Recognition of a HEAT repeat domain-containing protein by an antibody Fv

A site that combines strands with an adjoining helix poses a mixed chemical problem: a binder must cover hydrophobic side chains while accommodating backbone groups, amides and charges of both signs. The target here was a HEAT repeat domain-containing protein from an Armatimonadota bacterium, possibly one domain of it.

Target sequence: MSRQYIEGSGLSLERLTEGVPEDGRYYLLQDSKVVGVFDSQEEAQAAYHQLCLSYWNKMLVSEDPHARVKAARGLLRRNRTHRVALETLAAHGDPKERSYAAESLKRLDRQPPAAG

Starting Fv: VH: EVQLQESGPSLVKPSQTLSLTCSVTGDSITNQLVSWIRKFPGNKLEYMGYILNRRYIYYHPSLKSRISITRDTSKNQYYLQLNSVTTEDTATYYCARGNMEYWGQGTSVTVSS VL: DIVLTQSPATLSVTPGDSVSLSCRASQSGIYLIHWYQQKSHESPRLLIKYNTNRASGIPSRFSGSGSGTDFTLSINSVETEDFGMYFCQQFNLDSSTFGGGTKLEIK

In silico complex, binder last:
């Protein structure tokens, strides 16, 4: 199984064999420390997803526009209608991303928000 | 069916070493992360540390000069040792397995002259 | 070190009420929040893991939500067996800490 990680975040999800044969368990790491151990890939992915969302949301307000663009890409892979992420790509993305984000924002503006 | 049970002395004198055992039954999975937690009078919980294996061991910084967490996987037992105890170490001590889904019943320890 | 502040300290309700218990972290971070119930003379019981996931065997009236520094345990239609202490925990094993607790009691 390949390692899942976000470069620079300290977050990873791995299958580790700690001196024993592969045991089918998943290890969630933060800054090289174990923060969760899971028997199922579904549960491991759910926990990792929560950490990734937290990380990307934190980076979306970074002073560095390159970090904001990376965060926007990460958030949009999971939620294609994330408005702040689209606004970030419209301002700082590459030419294709800026065009895509502008069109996506126009489509969102034509749709009223769900009644709260 | 996974069960954890803490055992050890209920009374320890100041300056002595508190030694507790966590016995795990009903589980065929070895190499599980086991945590130690204590609850002080007044309903405050403190995470003390964990052991997964020789590579992954953690101690809370406030305790790291006095604490040792070890294991014997052949007996499925986990051990807490706390040196140089004071009355402030009076608490109910718990072990918990995995992502803290399974907890022992707890064992009450009083540190008193 | 982070501090988890739970509020309110005590919440008095009638069975059937719906309630929300708050857990706030003292600083910005990347958190996995667990929620526990503890009744008198019992061990803590894991209710919610990883911010939102119900633990095995936990009734659907319990739910977890929140992000950033603000996390909530919700109980829809409180039942008589739900009274007791509730704790949140920041579940990063190398820096784990517990909140001070909320007592849920009958009005």
């Amino acid at each position: 199984m390949s390692r899942q990680y976000i470069e620079g975040s300290g977050l990873s999800l791995e299958r580790l064999t700690e001196g024993v044969p592969e045991d089918g368990r998943y290890y969630l790491l933060q800054d090289s420390k174990v923060v969760g151990v899971f028997d199922s890939q579904e549960e491991a992915q759910a926990a990792y997803h929560q950490l990734c969302l937290s990380y990307w949301n934190k980076m979306l307000v970074s002073e560095d526009p390159h970090a904001r663009v990376k965060a926007a890409r990460g958030l949009l892979r999971r939620n294609r209608t994330h408005r702040v992420a689209l606004e970030t790509l419209a301002a700082h993305g590459d030419p294709k991303e800026r065009s895509y984000a502008a069109e996506s924002l126009k489509r969102l503006d034509r749709q009223p928000p769900a009644a709260g | 069916e996974v069960q954890l049970q803490e055992s050890g002395p209920s009374l320890v004198k100041p300056s002595q070493t508190l030694s507790l055992t966590c016995s795990v039954t009903g589980d065929s999975i070895t190499n599980q992360l086991v945590s130690w937690i204590r609850k002080f009078p007044g309903n405050k919980l403190e995470y003390m540390g964990y052991i997964l294996n020789r590579r992954y061991i953690y101690y809370h910084p406030s305790l790291k000069s006095r604490i040792s967490i070890t294991r014997d996987t052949s007996k499925n037992q986990y051990y807490l040792q706390l040196n140089s105890v004071t009355t402030e170490d009076t608490a109910t001590y718990y072990c918990a397995r995995g992502n803290m889904e399974y907890w022992g019943q707890g064992t009450s320890v009083t540190v008193s002259s | 070190d982070i501090v988890l502040t739970q509020s309110p300290a005590t919440l008095s309700v009638t069975p059937g009420d719906s309630v929300s218990l708050s857990c706030r972290a003292s600083q910005s971070g990347i958190y996995l929040i667990h929620w526990y119930q503890q009744k008198s003379h019992e061990s803590p019981r894991l209710l919610i893991k990883y911010n939102t996931n119900r633990a095995s065997g936990i009734p659907s009236r319990f739910s977890g939500s929140g992000s950033g520094t603000d996390f909530t345990l919700s109980i829809n239609s409180v039942e008589t067996e739900d009274f007791g202490m509730y704790f949140c925990q920041q579940f990063n094993l190398d820096s784990s800490t517990f909140g001070g607790g909320t007592k849920l009691e009958i009005k």

All structures were computed, and each reported effect reflects the assessment of a predicted interface rather than a measurement. Numbering runs sequentially along each chain, not by an antibody scheme. Binder residues are marked heavy-chain or light-chain, and unmarked residues belong to the target. Each variant was made from, and compared with, the best design so far, called the incumbent.

Variant 1. Heavy-chain p.Asn99Arg replaced a CDR-H3 amide that hydrogen-bonded to the backbone of target Val37. The predicted hold on the target became far looser, and the starting design remained the incumbent. No reliable binding arrangement emerged, so there were no new contacts to examine. A long, charged side chain may have been hard to accommodate so close to the strand.

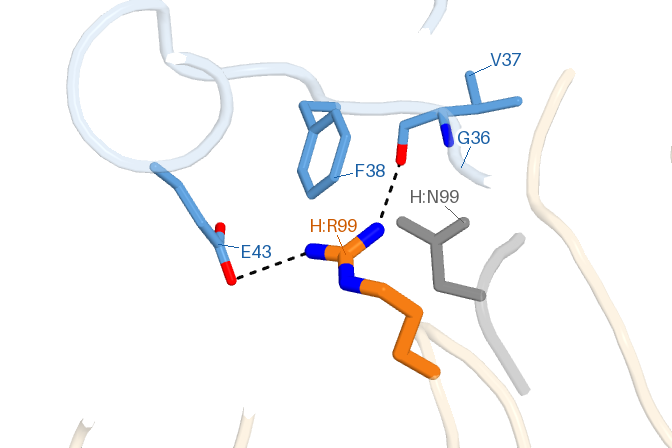
Heavy-chain p.Asn99Arg beside target Gly36, Val37, Phe38 and Glu43, with the old side chain gray, the new one orange and target residues blue. Each close-up shows one of several predicted models, with close polar atoms joined by dashes; only those that persist from model to model count as bonds in the text.

Variant 2. Light-chain p.Asn92Val, in CDR-L3, removed a side chain that hydrogen-bonded to target Gln30 and rested against Val35. The variant was predicted to bind about as well as the incumbent and was not kept. Valine lay against Gln30, while heavy-chain Tyr50 and light-chain Tyr31 gained hydrogen bonds elsewhere. The original bond was apparently replaceable.

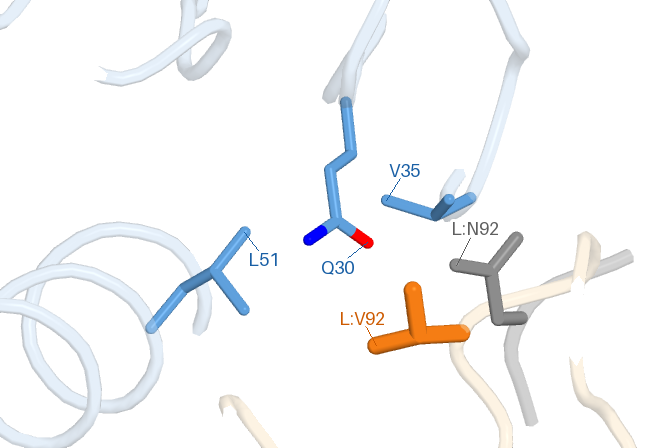
Light-chain p.Asn92Val with target Gln30, Val35 and Leu51.

Variant 3. Light-chain p.Tyr50Asp exchanged a CDR-L2 ring that lay against target Phe38, Glu43 and Ala47. Predicted binding worsened sharply, and the mutation was dropped. The complex could not be modelled with confidence. Aspartate both removed the ring and would have put a negative charge near Glu43, and this variant alone could not separate those effects.

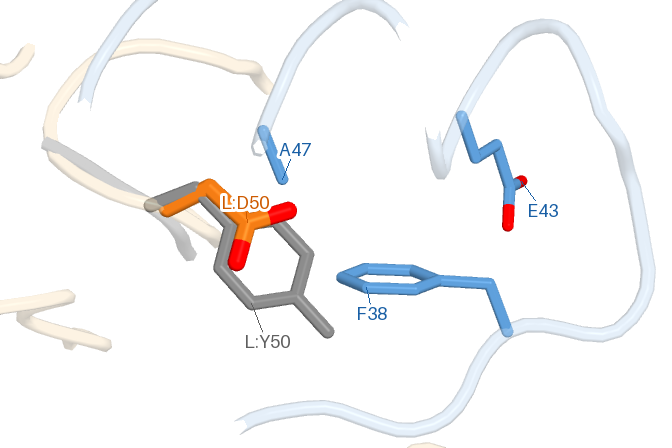
Light-chain p.Tyr50Asp with target Phe38, Glu43 and Ala47.

Variant 4. Light-chain p.Lys49Tyr altered a framework residue that formed a salt bridge with target Glu43. Expected affinity fell, and the lysine stayed. Tyrosine still hydrogen-bonded to Glu43, but light-chain Asn51 lost its bond to Gln50 and light-chain Ile30 left Leu51, despite some heavy-chain gains. A neutral hydroxyl was probably a poor substitute for a complementary charge.

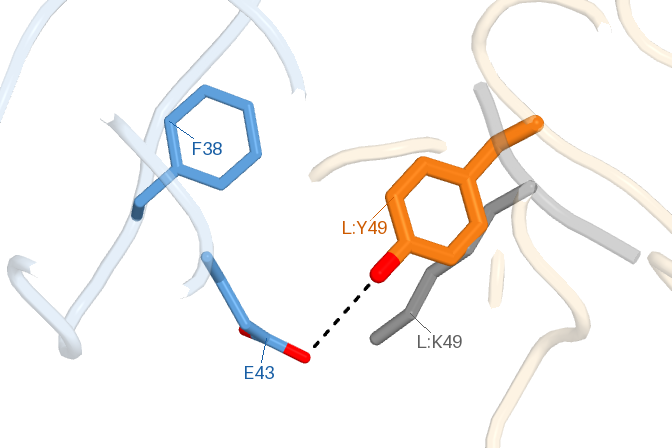
Light-chain p.Lys49Tyr with target Phe38 and Glu43.

Variant 5. Heavy-chain p.Asn99Ile put a hydrocarbon in place of the amide bonded to the target Val37 backbone. Introducing it left predicted affinity essentially unchanged, and the incumbent stood. Isoleucine settled against Gly36, and the heavy chain gained contacts at Asp23 and Val34 as the light chain lost some at Lys33 and Val35. The hydrogen bond seemed dispensable, so its loss alone was unlikely to explain the arginine result.

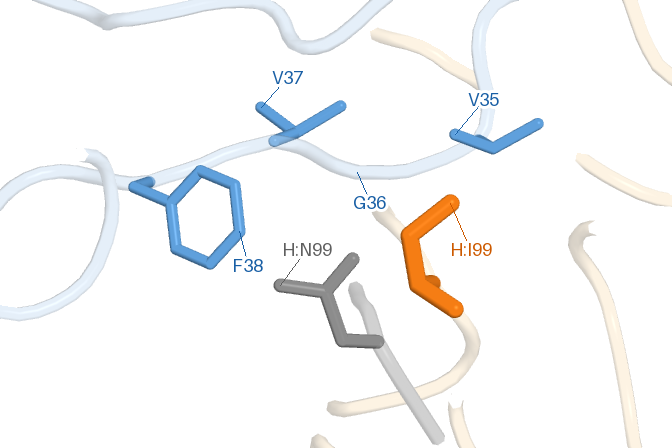
Heavy-chain p.Asn99Ile with target Val35, Gly36, Val37 and Phe38.

Variant 6. Heavy-chain p.Asn99His offered the same target Val37 backbone an imidazole instead of an amide. The modelled interaction was neither stronger nor weaker, and asparagine was retained. Histidine preserved the hydrogen bond and touched Phe38, though light-chain contacts with Lys33 and Val35 again lapsed. The position appeared to accept moderately sized, largely uncharged residues, polar or not.

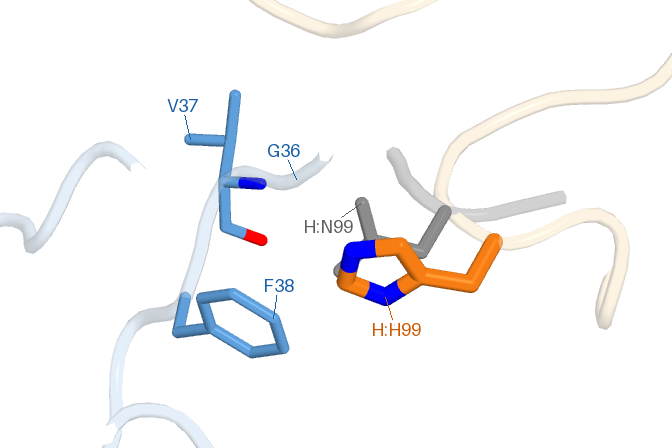
Heavy-chain p.Asn99His with target Gly36, Val37 and Phe38.

Variant 7. Light-chain p.Tyr50Glu replaced the ring adjoining target Phe38, Glu43 and Ala47 with a carboxylate of longer reach than aspartate. The computed hold was much looser, and the variant was discarded. Again no dependable complex was obtained. The extra methylene offered no rescue, consistent with repulsion from Glu43 or with the cost of burying a charge.

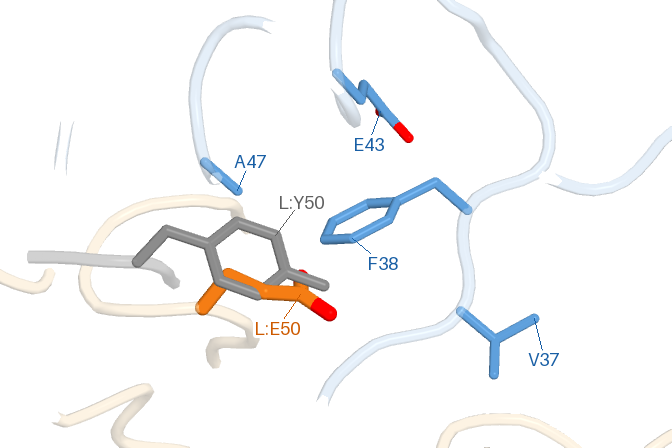
Light-chain p.Tyr50Glu with target Val37, Phe38, Glu43 and Ala47.

Variant 8. Light-chain p.Tyr50Asn placed a small neutral amide where the ring met target Phe38, Glu43 and Ala47. It was predicted to bind much like the incumbent, which was kept. Asparagine touched only Ala47, and the heavy chain gained contacts at Val34 and Leu29 while several light-chain contacts disappeared. Because asparagine is about the size of aspartate, the comparison implicated negative charge, more than loss of the ring, in the acidic variants.

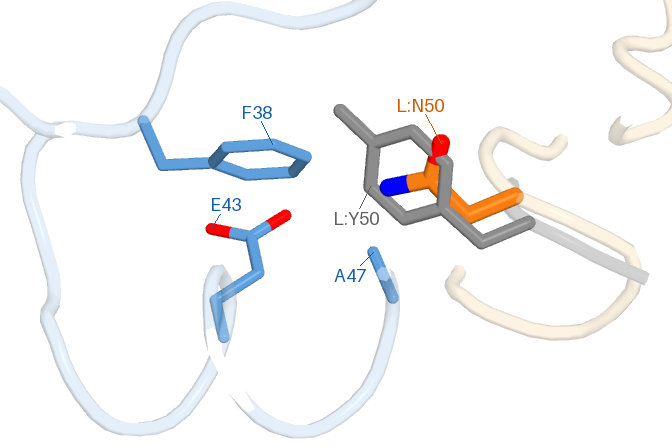
Light-chain p.Tyr50Asn with target Phe38, Glu43 and Ala47.

Variant 9. Light-chain p.Ile30Leu moved the branch point of a CDR-L1 side chain that rested on target Leu51, Ser54 and Tyr55. Predicted binding improved, and this variant became the incumbent. Leucine kept Ser54 and Tyr55 but reached Leu11 instead of Leu51. Light-chain Leu32 gained Ala47 and light-chain Thr52 hydrogen-bonded to Gln50, while heavy-chain Asn99 lost its bond to Val37. Since the two isomers are similarly hydrophobic, the gain probably came from shape.

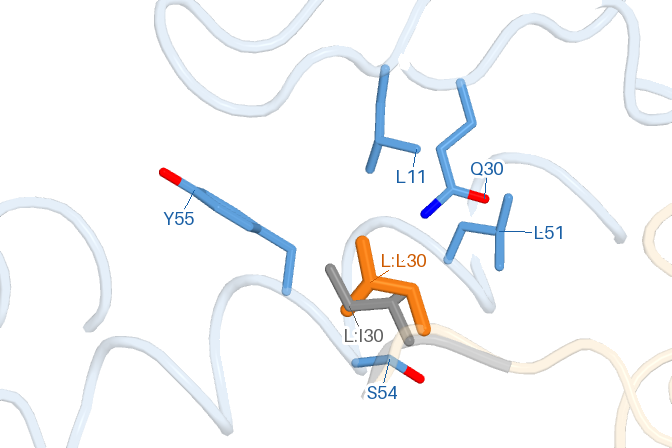
Light-chain p.Ile30Leu with target Leu11, Gln30, Leu51, Ser54 and Tyr55.

Variant 10. Light-chain p.Leu93Ile made the reverse exchange in CDR-L3, where leucine now covered target Val35 and Gly36 and paired backbone to backbone with Val35. Expected affinity fell, and the incumbent stood. The binder shifted, leaving isoleucine just grazing Gln30 and breaking the bonds from light-chain Tyr50 to Glu43 and light-chain Thr52 to Gln50. A branch next to the backbone may have hindered close approach to the strand.

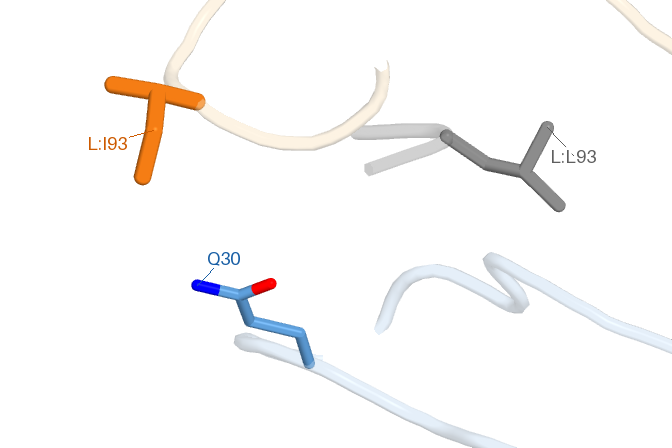
Light-chain p.Leu93Ile with target Gln30, the old binder superimposed on the new pose.

Variant 11. Light-chain p.Phe91Asp replaced a CDR-L3 ring that only brushed target Val35 and Gly36. Introducing it greatly decreased predicted affinity, and it was not retained. No credible docking remained. Such slight target contact did not explain so large a loss; the ring may have supported its own loop, or the charge may have been unwelcome in nonpolar surroundings.

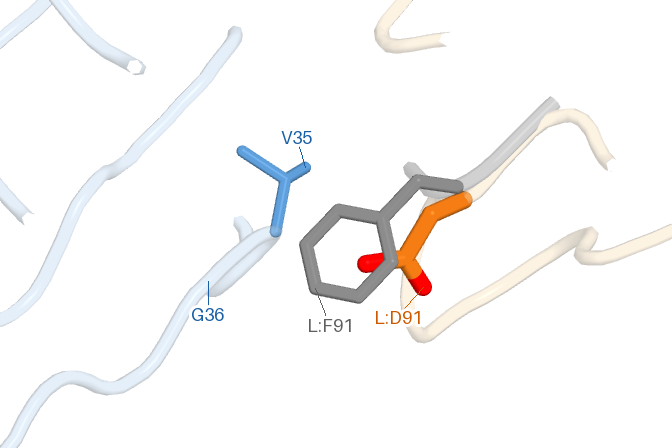
Light-chain p.Phe91Asp with target Val35 and Gly36.

Variant 12. Heavy-chain p.Tyr56His shortened a CDR-H2 aromatic residue that leaned on target Val34. The modelled interaction became far weaker, and the incumbent was unchanged. Histidine found no lasting contact, light-chain Leu93 lost both its packing and its backbone bond with Val35, and light-chain Tyr50 lost its bond to Glu43. The smaller ring probably lacked the reach to steady this side of the interface.

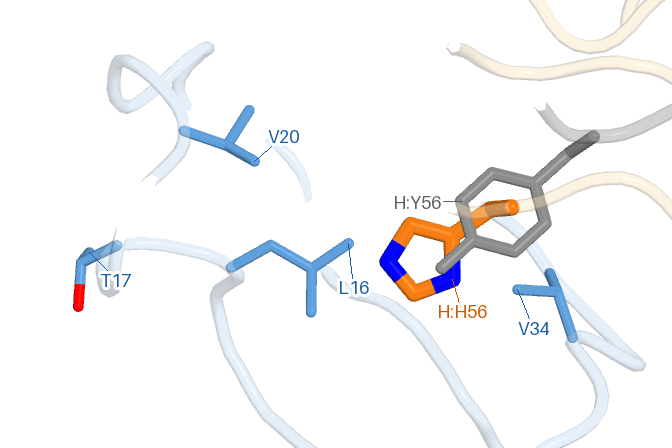
Heavy-chain p.Tyr56His with target Leu16, Thr17, Val20 and Val34.

Variant 13. Light-chain p.Thr52His enlarged a CDR-L2 residue that hydrogen-bonded to target Gln50. The predicted hold was looser, so threonine stayed. Histidine merely lay against Gln50, and the binder moved, bringing heavy-chain Arg97 near the similarly charged Arg25 and separating the backbones of light-chain Leu93 and target Val35. The ring was perhaps too bulky to reproduce the geometry of the hydroxyl.

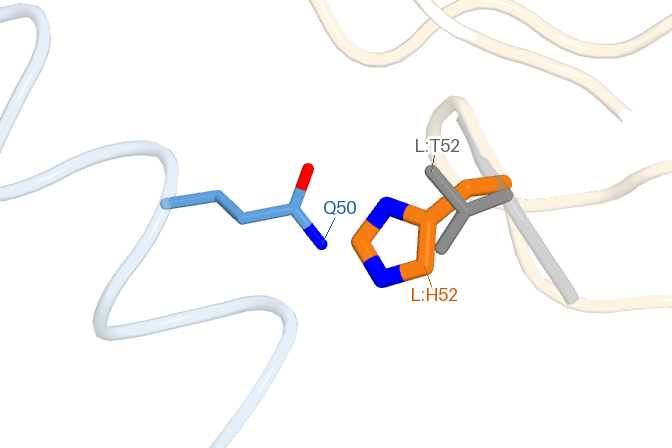
Light-chain p.Thr52His with target Gln50, the old binder superimposed on the new pose.

Variant 14. Heavy-chain p.Tyr56Arg put a long, flexible cation in place of the ring on target Val34. It was predicted to bind better and became the incumbent, with light-chain p.Ile30Leu carried forward. Arginine lay against Tyr27, heavy-chain Leu52 met Arg25, and light-chain Leu93 added a backbone bond with Val34, although heavy-chain Glu101 drew near Glu43. Arginine plausibly supplied the reach that histidine lacked, and its guanidinium group can sit favorably against an aromatic ring.

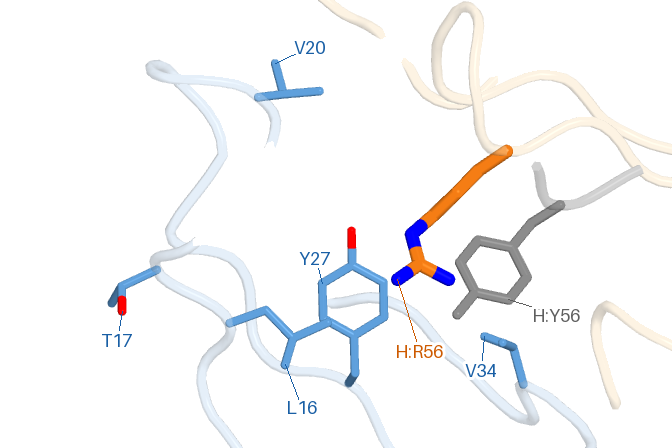
Heavy-chain p.Tyr56Arg with target Leu16, Thr17, Val20, Tyr27 and Val34.

Variant 15. Light-chain p.Asn51Asp converted a CDR-L2 amide hydrogen-bonded to target Gln50 into a carboxylate. Predicted binding worsened, and the mutation was set aside. Aspartate scarcely reached Gln50, and light-chain Tyr50 lost its packing against Glu43. With size almost unchanged, the likely causes were the missing hydrogen-bond donor and the new negative charge in this loop.

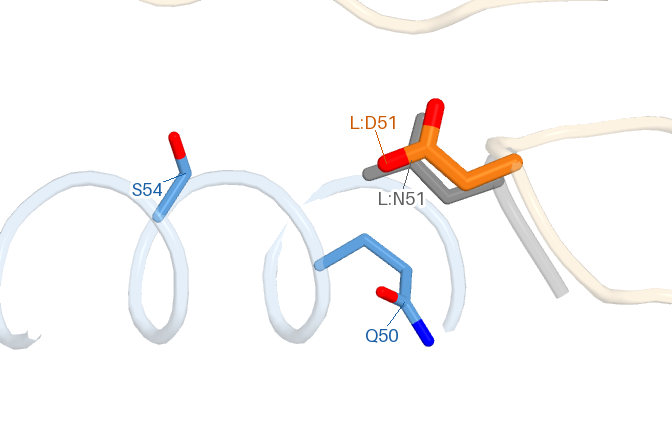
Light-chain p.Asn51Asp with target Gln50 and Ser54.

Variant 16. Light-chain p.Leu93Met changed a residue that by then lay along target Val34 to Val37 and paired with the backbones of Val34 and Val35. Expected affinity held steady, and leucine was retained. Methionine kept the Val35 bond and the packing from Val35 to Val37. Light-chain contacts were lost at Lys33 and Val34 but gained at Phe38 and Ala47. Like leucine and unlike isoleucine, methionine is unbranched next to the backbone, which may explain its acceptance.

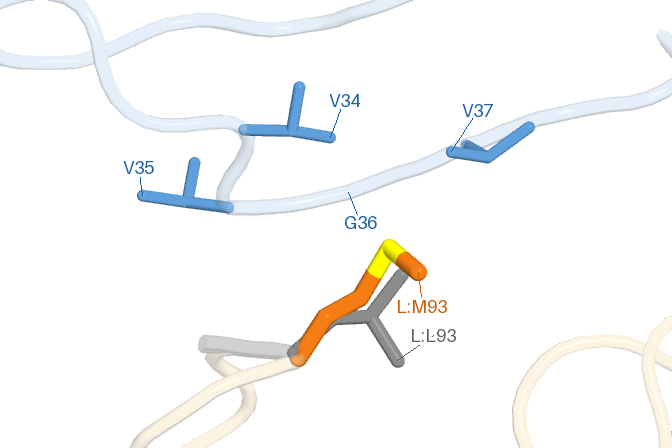
Light-chain p.Leu93Met with target Val34, Val35, Gly36 and Val37.

Variant 17. Heavy-chain p.Glu101Asp shortened a CDR-H3 carboxylate lying close to the like charge of target Glu43. The modelled interaction was neither stronger nor weaker, and the incumbent stood. Aspartate made no persistent target contact, and light-chain Leu32 regained Ala47. Withdrawing the charge brought no evident benefit, suggesting that this repulsion had cost little.

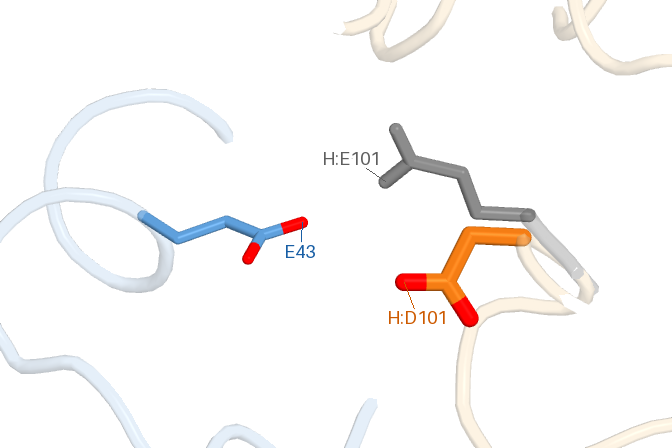
Heavy-chain p.Glu101Asp with target Glu43.

The best design overall was variant 14, combining light-chain p.Ile30Leu + heavy-chain p.Tyr56Arg. Its interface was modelled with confidence, and it was predicted to bind far better than the starting Fv.

Final Fv: VH: EVQLQESGPSLVKPSQTLSLTCSVTGDSITNQLVSWIRKFPGNKLEYMGYILNRRRIYYHPSLKSRISITRDTSKNQYYLQLNSVTTEDTATYYCARGNMEYWGQGTSVTVSS VL: DIVLTQSPATLSVTPGDSVSLSCRASQSGLYLIHWYQQKSHESPRLLIKYNTNRASGIPSRFSGSGSGTDFTLSINSVETEDFGMYFCQQFNLDSSTFGGGTKLEIK

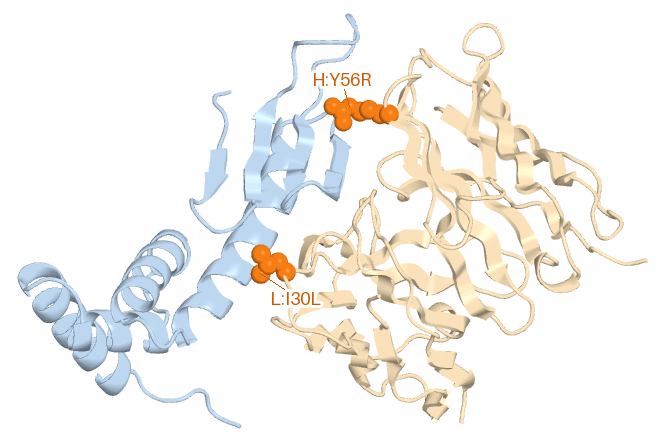
The whole final complex, with the target pale blue, the binder pale orange and the side chains that differ from the start as orange spheres.

The predictions favored a binder that paired with the target strand at Val34 and Val35 and anchored itself on either side. Along the strand, light-chain position 93 suited a hydrophobic residue unbranched next to the backbone, leucine or methionine, with light-chain Asp94 adding bonds to Val34. The anchors were leucine at light-chain position 30, against Leu11, Ser54 and Tyr55, and a long side chain at heavy-chain position 56, preferably arginine against Tyr27. Target Glu43 was best met by light-chain Lys49 and an uncharged light-chain residue 50, and Gln50 by the small, neutral hydrogen-bonding groups of light-chain Asn51 and Thr52.

Light-chain position 92 and heavy-chain positions 99 and 101 allowed some substitution without predicted gain. The predictions disfavored acidic residues at light-chain positions 50, 51 and 91, loss of the light-chain Lys49 salt bridge, isoleucine at light-chain 93, histidine at light-chain 52 or heavy-chain 56, and arginine at heavy-chain 99.